Student: The target is an HTH arsR-type domain-containing protein, with this sequence: MSSSAAKYDVFQAIADPTRREVLRLLSDKELPISKITDHFPMSRTAVVKHLHILSEANLVSGRKSGREKIYRLHPEPLEELQQWLSYYERFWDNKLSMLKHIVENEE

The binder is a nanobody, starting from this sequence: DVQLVESGGGLVQPGGSLRLSCAASGILILPLYELWFRQAPGKEREFIGAIGAGGGHTWYAYSEKGRFTISRDNSKNTLYLQMNSLRPEDTAVYYCAARVFDIATMRFGVYWGQGTLVTVSS

How does it sit on the target?

Tutor: Mostly against helices. In CDR1, I27, L28, L30 and L32 cover a leucine-rich surface including target L23, L73, L81 and L85, while Y33 meets target E89. In CDR3, I103 rests against target I14, L78 and L81, and F101 against target L85. Framework residues lie along the target's C-terminal stretch. Numbering is sequential along each chain, not by an antibody scheme. All structures and binding effects here come from a prediction model, not from experiments.

Student: With that design as the reference, what does M106Q/V110H do in the first round?

Tutor: It is expected to hurt. In CDR3, M106 lies against target R20, and V110 against target V103 and E106. Both swaps put polar groups in place of nonpolar ones, which may weaken that packing, but the variant cannot be placed reliably.

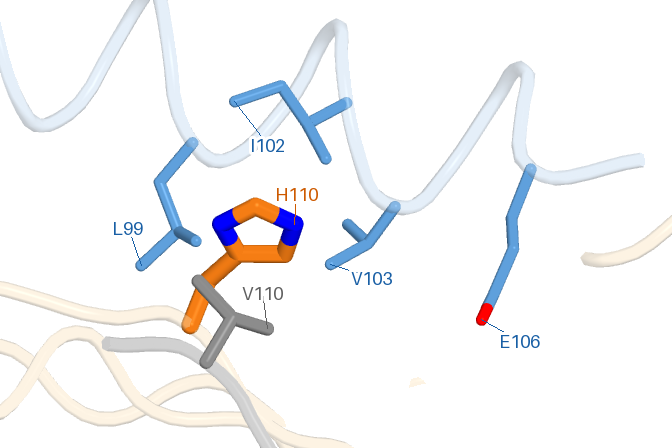
V110H is shown near target L99, I102, V103 and E106, with the old side chain gray, the new one orange and target residues blue. Here and below, any dashes link polar atoms that lie close in one sampled model; some don't hold up in repeat predictions, and the text doesn't count them.

Student: What about A104V, also in CDR3?

Tutor: It scores above the start and becomes the reference. Valine keeps alanine's contact with target R24, and a backbone hydrogen bond to target R20 appears. Its side chain cannot make that bond, so the extra bulk may help by settling the loop.

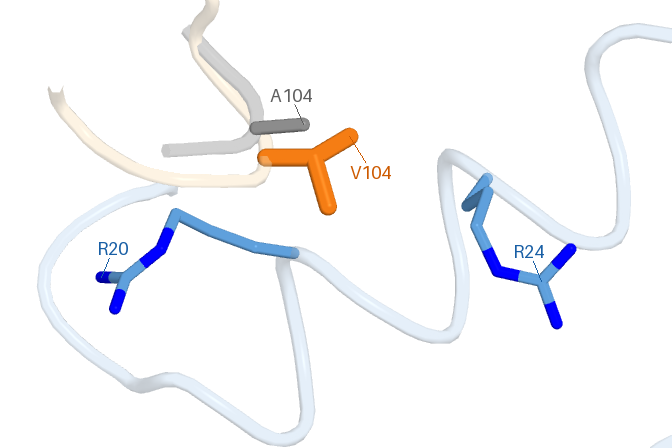
A104V is shown with target R20 and R24.

Student: How does G52L/G54V fare in CDR2?

Tutor: The pair is superior by the score and is carried forward. Neither glycine has a steady contact, whereas V54 lies against target Q82, Q83 and S86, and L52 grazes target R90. Binder L32 also gains contact with target E89. Covering more surface probably helps, though neither swap is tested alone.

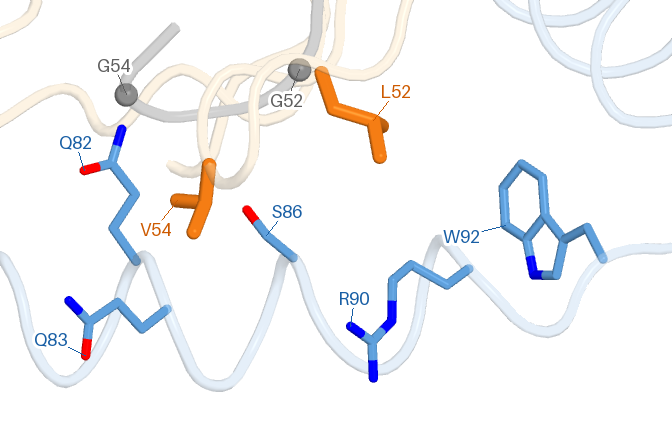
G52L/G54V is shown with target Q82, Q83, S86, R90 and W92.

Student: And Y33I/V110T?

Tutor: That variant is far less likely to bind, by the model. Binder Y33 touches target E89 and L99, and binder V110 touches target V103. Isoleucine lacks tyrosine's reach and hydroxyl, and threonine brings polarity to a greasy contact. Either could matter, but there is no dependable pose to inspect.

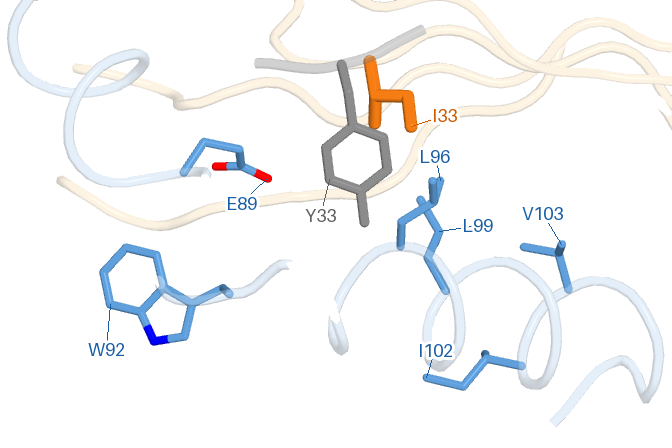
Y33I is shown with target residues including E89, W92 and L99.

Student: What happens with L30I/F101A?

Tutor: It scores below the reference. Binder I30 keeps leucine's contacts with target L81 and Q82. Binder F101 covers target L81 and L85, but alanine only brushes the latter. Losing the ring is a plausible cause, although this round does not separate the swaps.

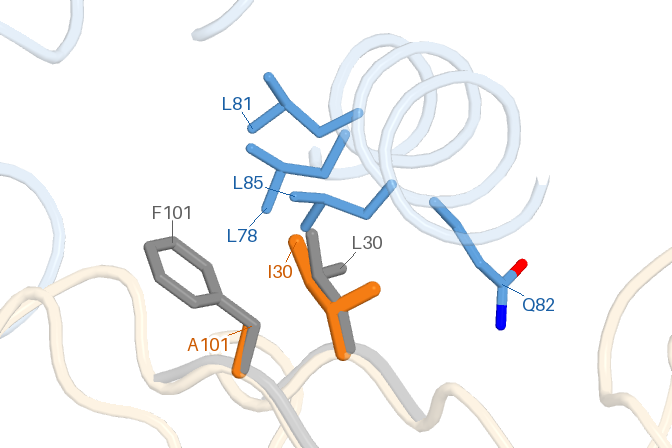
L30I/F101A is shown with target L78, L81, Q82 and L85.

Student: What does V104D do?

Tutor: It is expected to hurt badly. Aspartate still touches target R24, but the backbone bond to target R20 is gone, and its negative charge sits close to target E21. Repulsion may outweigh any attraction to the two arginines.

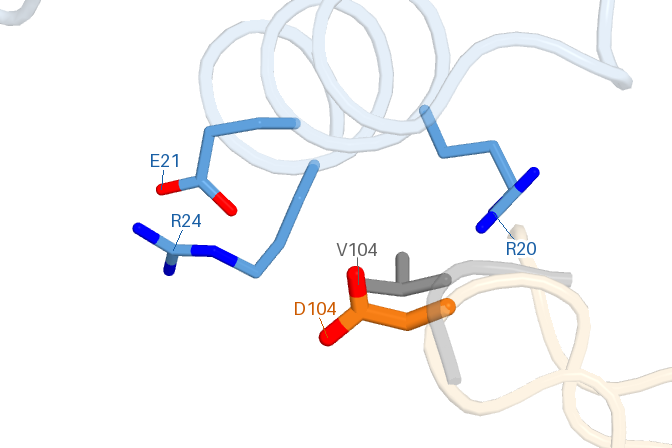
V104D is shown with target R20, E21 and R24.

Student: How about I27L/L28F in CDR1?

Tutor: It is inferior by the score. Binder position 27 still meets target S27 and L73. The ring at 28 keeps target L23 and S27 but trades R24 for L73 and L78, and binder Y33 gains a hydrogen bond to the backbone of target E89. The gains do not pay off, perhaps because the original shapes fit better.

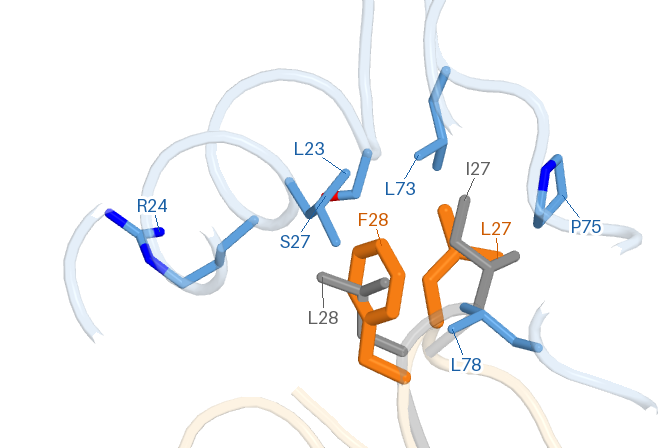
I27L/L28F is shown with target L23, R24, S27, L73, P75 and L78.

Student: And L28M alone?

Tutor: It scores below the reference. Leucine spans target L23, R24 and S27, while methionine retains only L23. Both are hydrophobic, so leucine's compact, branched shape seems to matter.

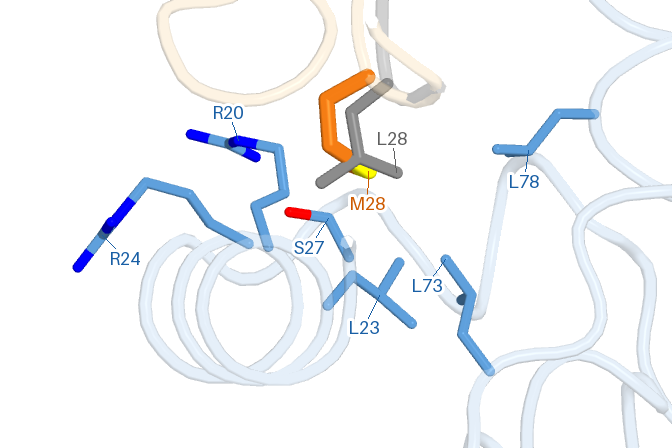
L28M is shown with target residues including L23, R24 and S27.

Student: What comes of F101W?

Tutor: Binding is less likely, by the model. Tryptophan keeps target L85 but loses L81. Elsewhere, binder L32 loses target E89 and binder W112 picks up target E107. The larger ring may sit differently and shift its neighbours.

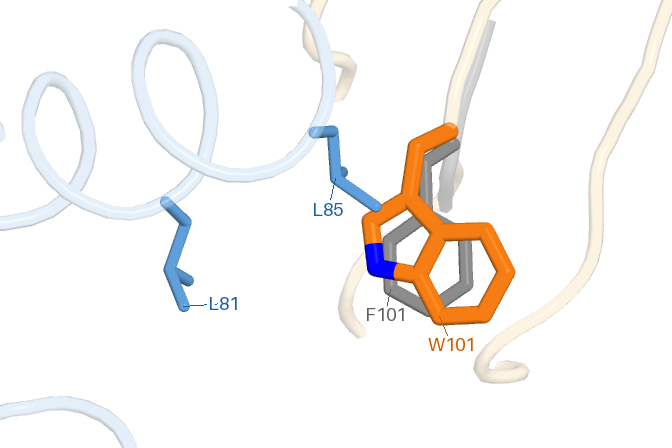
F101W is shown with target L81 and L85.

Student: What about V54N/M106Y?

Tutor: It scores about level with the reference, which stays unchanged. Binder N54 gives up target Q82 and Q83 but keeps S86, forming a backbone hydrogen bond to it, as do binder L32 and A53. Binder Y106 keeps target R20 and adds I14 and A15. Gains and losses may cancel.

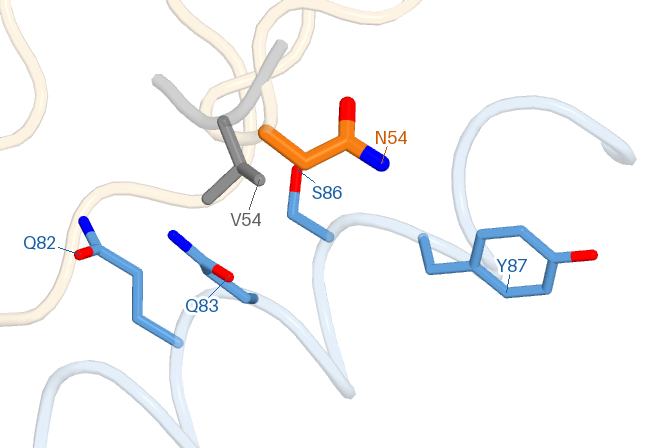
V54N is shown with target Q82, Q83, S86 and Y87.

Student: How does V104R compare?

Tutor: It is far inferior by the score. Valine sits against target R24 with a backbone bond to target R20, while the arginine variant has no trustworthy placement. A long, positive side chain may crowd and repel those arginines. With aspartate also faring badly, the site seems to prefer something compact and uncharged.

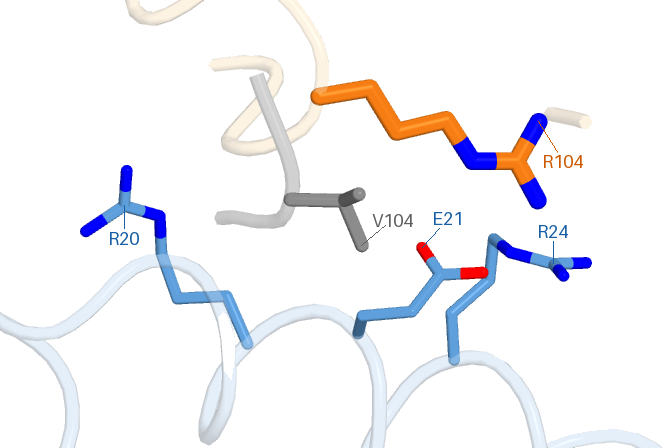
V104R, laid onto the earlier design's pose, is shown with target R20, E21 and R24.

Student: And F101Y?

Tutor: That swap is expected to hurt. Tyrosine touches target L85 but not L81, and binder I103 loses its backbone bond to target R20. Alanine, tryptophan and tyrosine all give up target L81, suggesting that phenylalanine best matches this patch in size and nonpolar character.

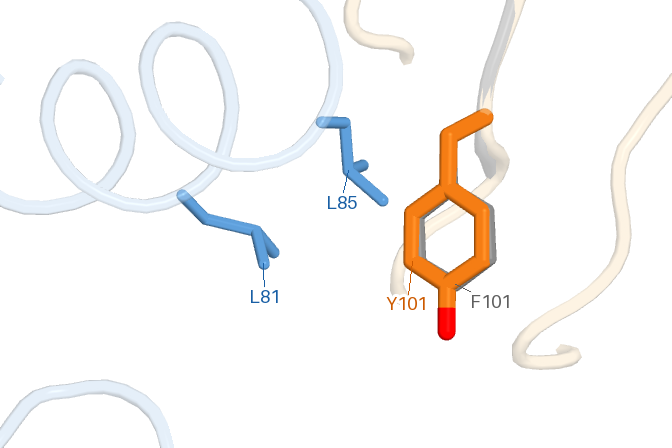
F101Y is shown with target L81 and L85.

Student: What does L35K do in CDR1?

Tutor: It scores below the reference. Leucine only skims target K100 and V103. Lysine forms a salt bridge with target E106 and hydrogen bonds to the backbones of target V103 and E106, and binder Y33 and H57 gain bonds too. However, binder L32 loses target E89, and binder F47 loses target K100. Those losses, plus the cost of stripping water from a charge, may outweigh the new bonds.

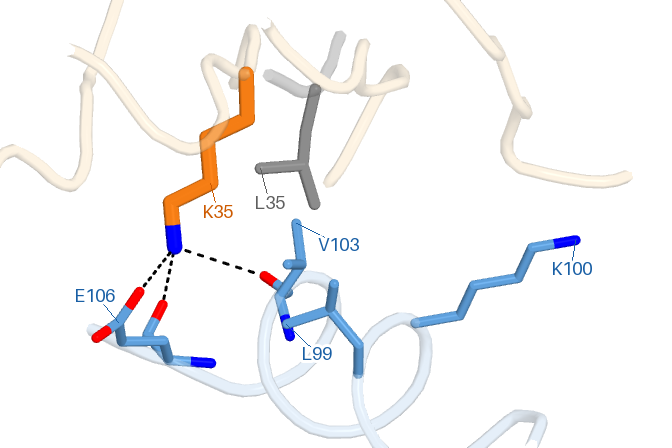
L35K is shown with target L99, K100, V103 and E106.

Student: How does I27L/L28W fare?

Tutor: It is less likely to bind, by the model. Binder position 27 keeps its partners, while W28 holds target R24 and S27 but loses L23. Each replacement for binder L28 drops part of what leucine touches, which may explain the pattern, though I27L could contribute here.

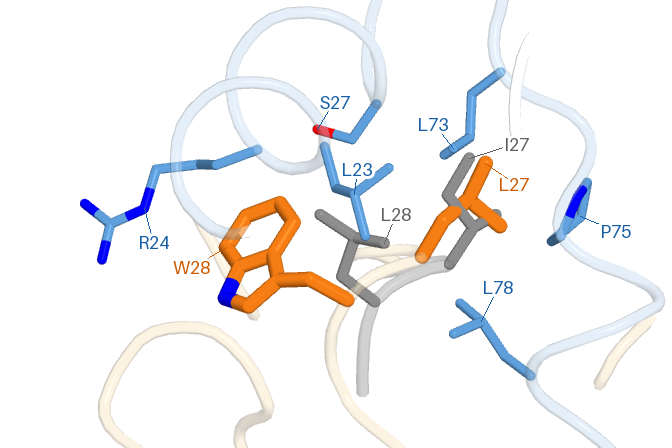
I27L/L28W is shown with target residues including L23, R24, S27 and L73.

Student: What about L35M/R99Y?

Tutor: It is expected to make little difference, so the reference stands. Binder M35 rests on target V103. In CDR3, R99Y exchanges a salt bridge with target E89 for packing against target L99 and I102, possibly an even trade.

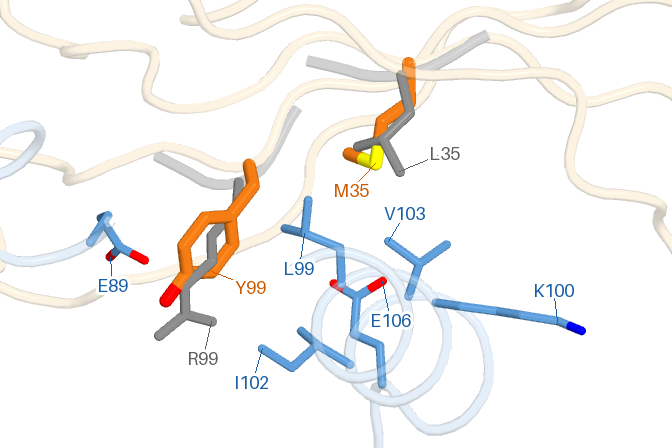
L35M/R99Y is shown with target residues including E89, L99, I102 and V103.

Student: And P31E/Y33R in CDR1?

Tutor: This pair is expected to help and joins the reference. Binder E31 keeps proline's backbone hydrogen bond to target Q82. Binder R33 lies against target E89 as tyrosine does, but adds a salt bridge to it and a hydrogen bond to its backbone. Charge pairing is a plausible reason, though P31E may share the credit.

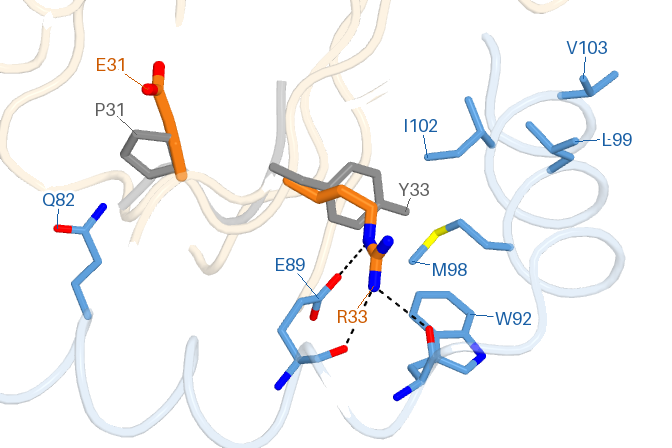
P31E/Y33R is shown with target residues including Q82, E89 and W92.

Student: What happens with R33E/I103M?

Tutor: It scores far below the reference. Glutamate puts a negative charge where binder R33 pairs with target E89, and methionine replaces the branched side chain resting on target I14, L78 and L81. Repulsion and poorer packing are both possible, but no reliable pose emerges to support either.

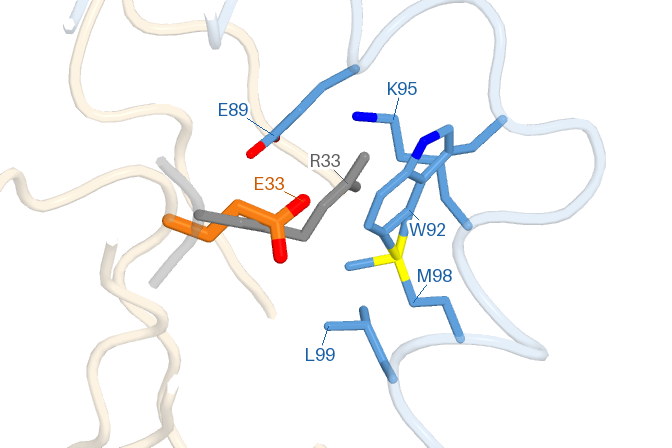
R33E is shown with target E89, W92, K95, M98 and L99.

Student: How about R99L/I103L?

Tutor: The model makes it much less likely to bind. Binder L99 keeps target M98 but cannot form arginine's salt bridge with target E89. Binder L103 retains target L78, L81 and the backbone bond to R20, yet loses target I14. Binder L28, L32 and L52 also lose contacts, although F108 gains target W92. The variant with R99Y gives up the same bridge and holds level, so that loss alone may not explain the drop.

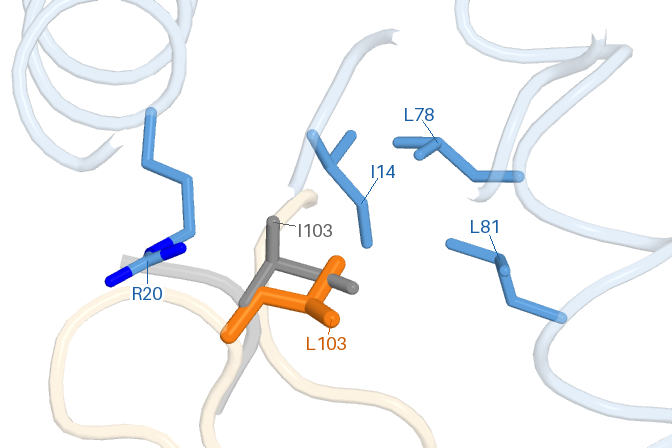
I103L is shown with target I14, R20, L78 and L81.

Student: Which design is best overall?

Tutor: The one carrying P31E/Y33R/G52L/G54V/A104V. It scores far above the start, and its interface is predicted with moderate confidence. Its sequence is: DVQLVESGGGLVQPGGSLRLSCAASGILILELRELWFRQAPGKEREFIGAILAVGGHTWYAYSEKGRFTISRDNSKNTLYLQMNSLRPEDTAVYYCAARVFDIVTMRFGVYWGQGTLVTVSS

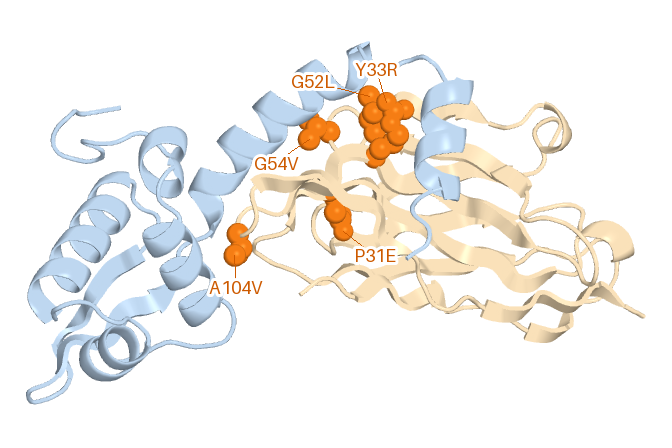
The whole final complex is shown with the target pale blue, the binder pale orange and side chains that differ from the start as orange spheres.

Student: So what does this target want from a binder?

Tutor: The predictions favor closely fitted hydrophobic side chains: binder L28 against target L23 and R24, binder F101 against target L85, and probably binder I103 against target I14, L78 and L81. At binder position 104, they favor a compact, neutral valine beside target R20 and R24. On the evidence of paired swaps, they also favor arginine at binder position 33 facing target E89, together with binder E31, and L52 and V54 in place of the CDR2 glycines, reaching the target helix from Q82 to R90.

They disfavor either charge at binder position 104, lysine at 35, probably an acid at 33, and the substitutes tried for L28 and F101, even similar ones. Extra contacts alone do not improve predicted binding; shape and charge appear to need to suit the particular patch.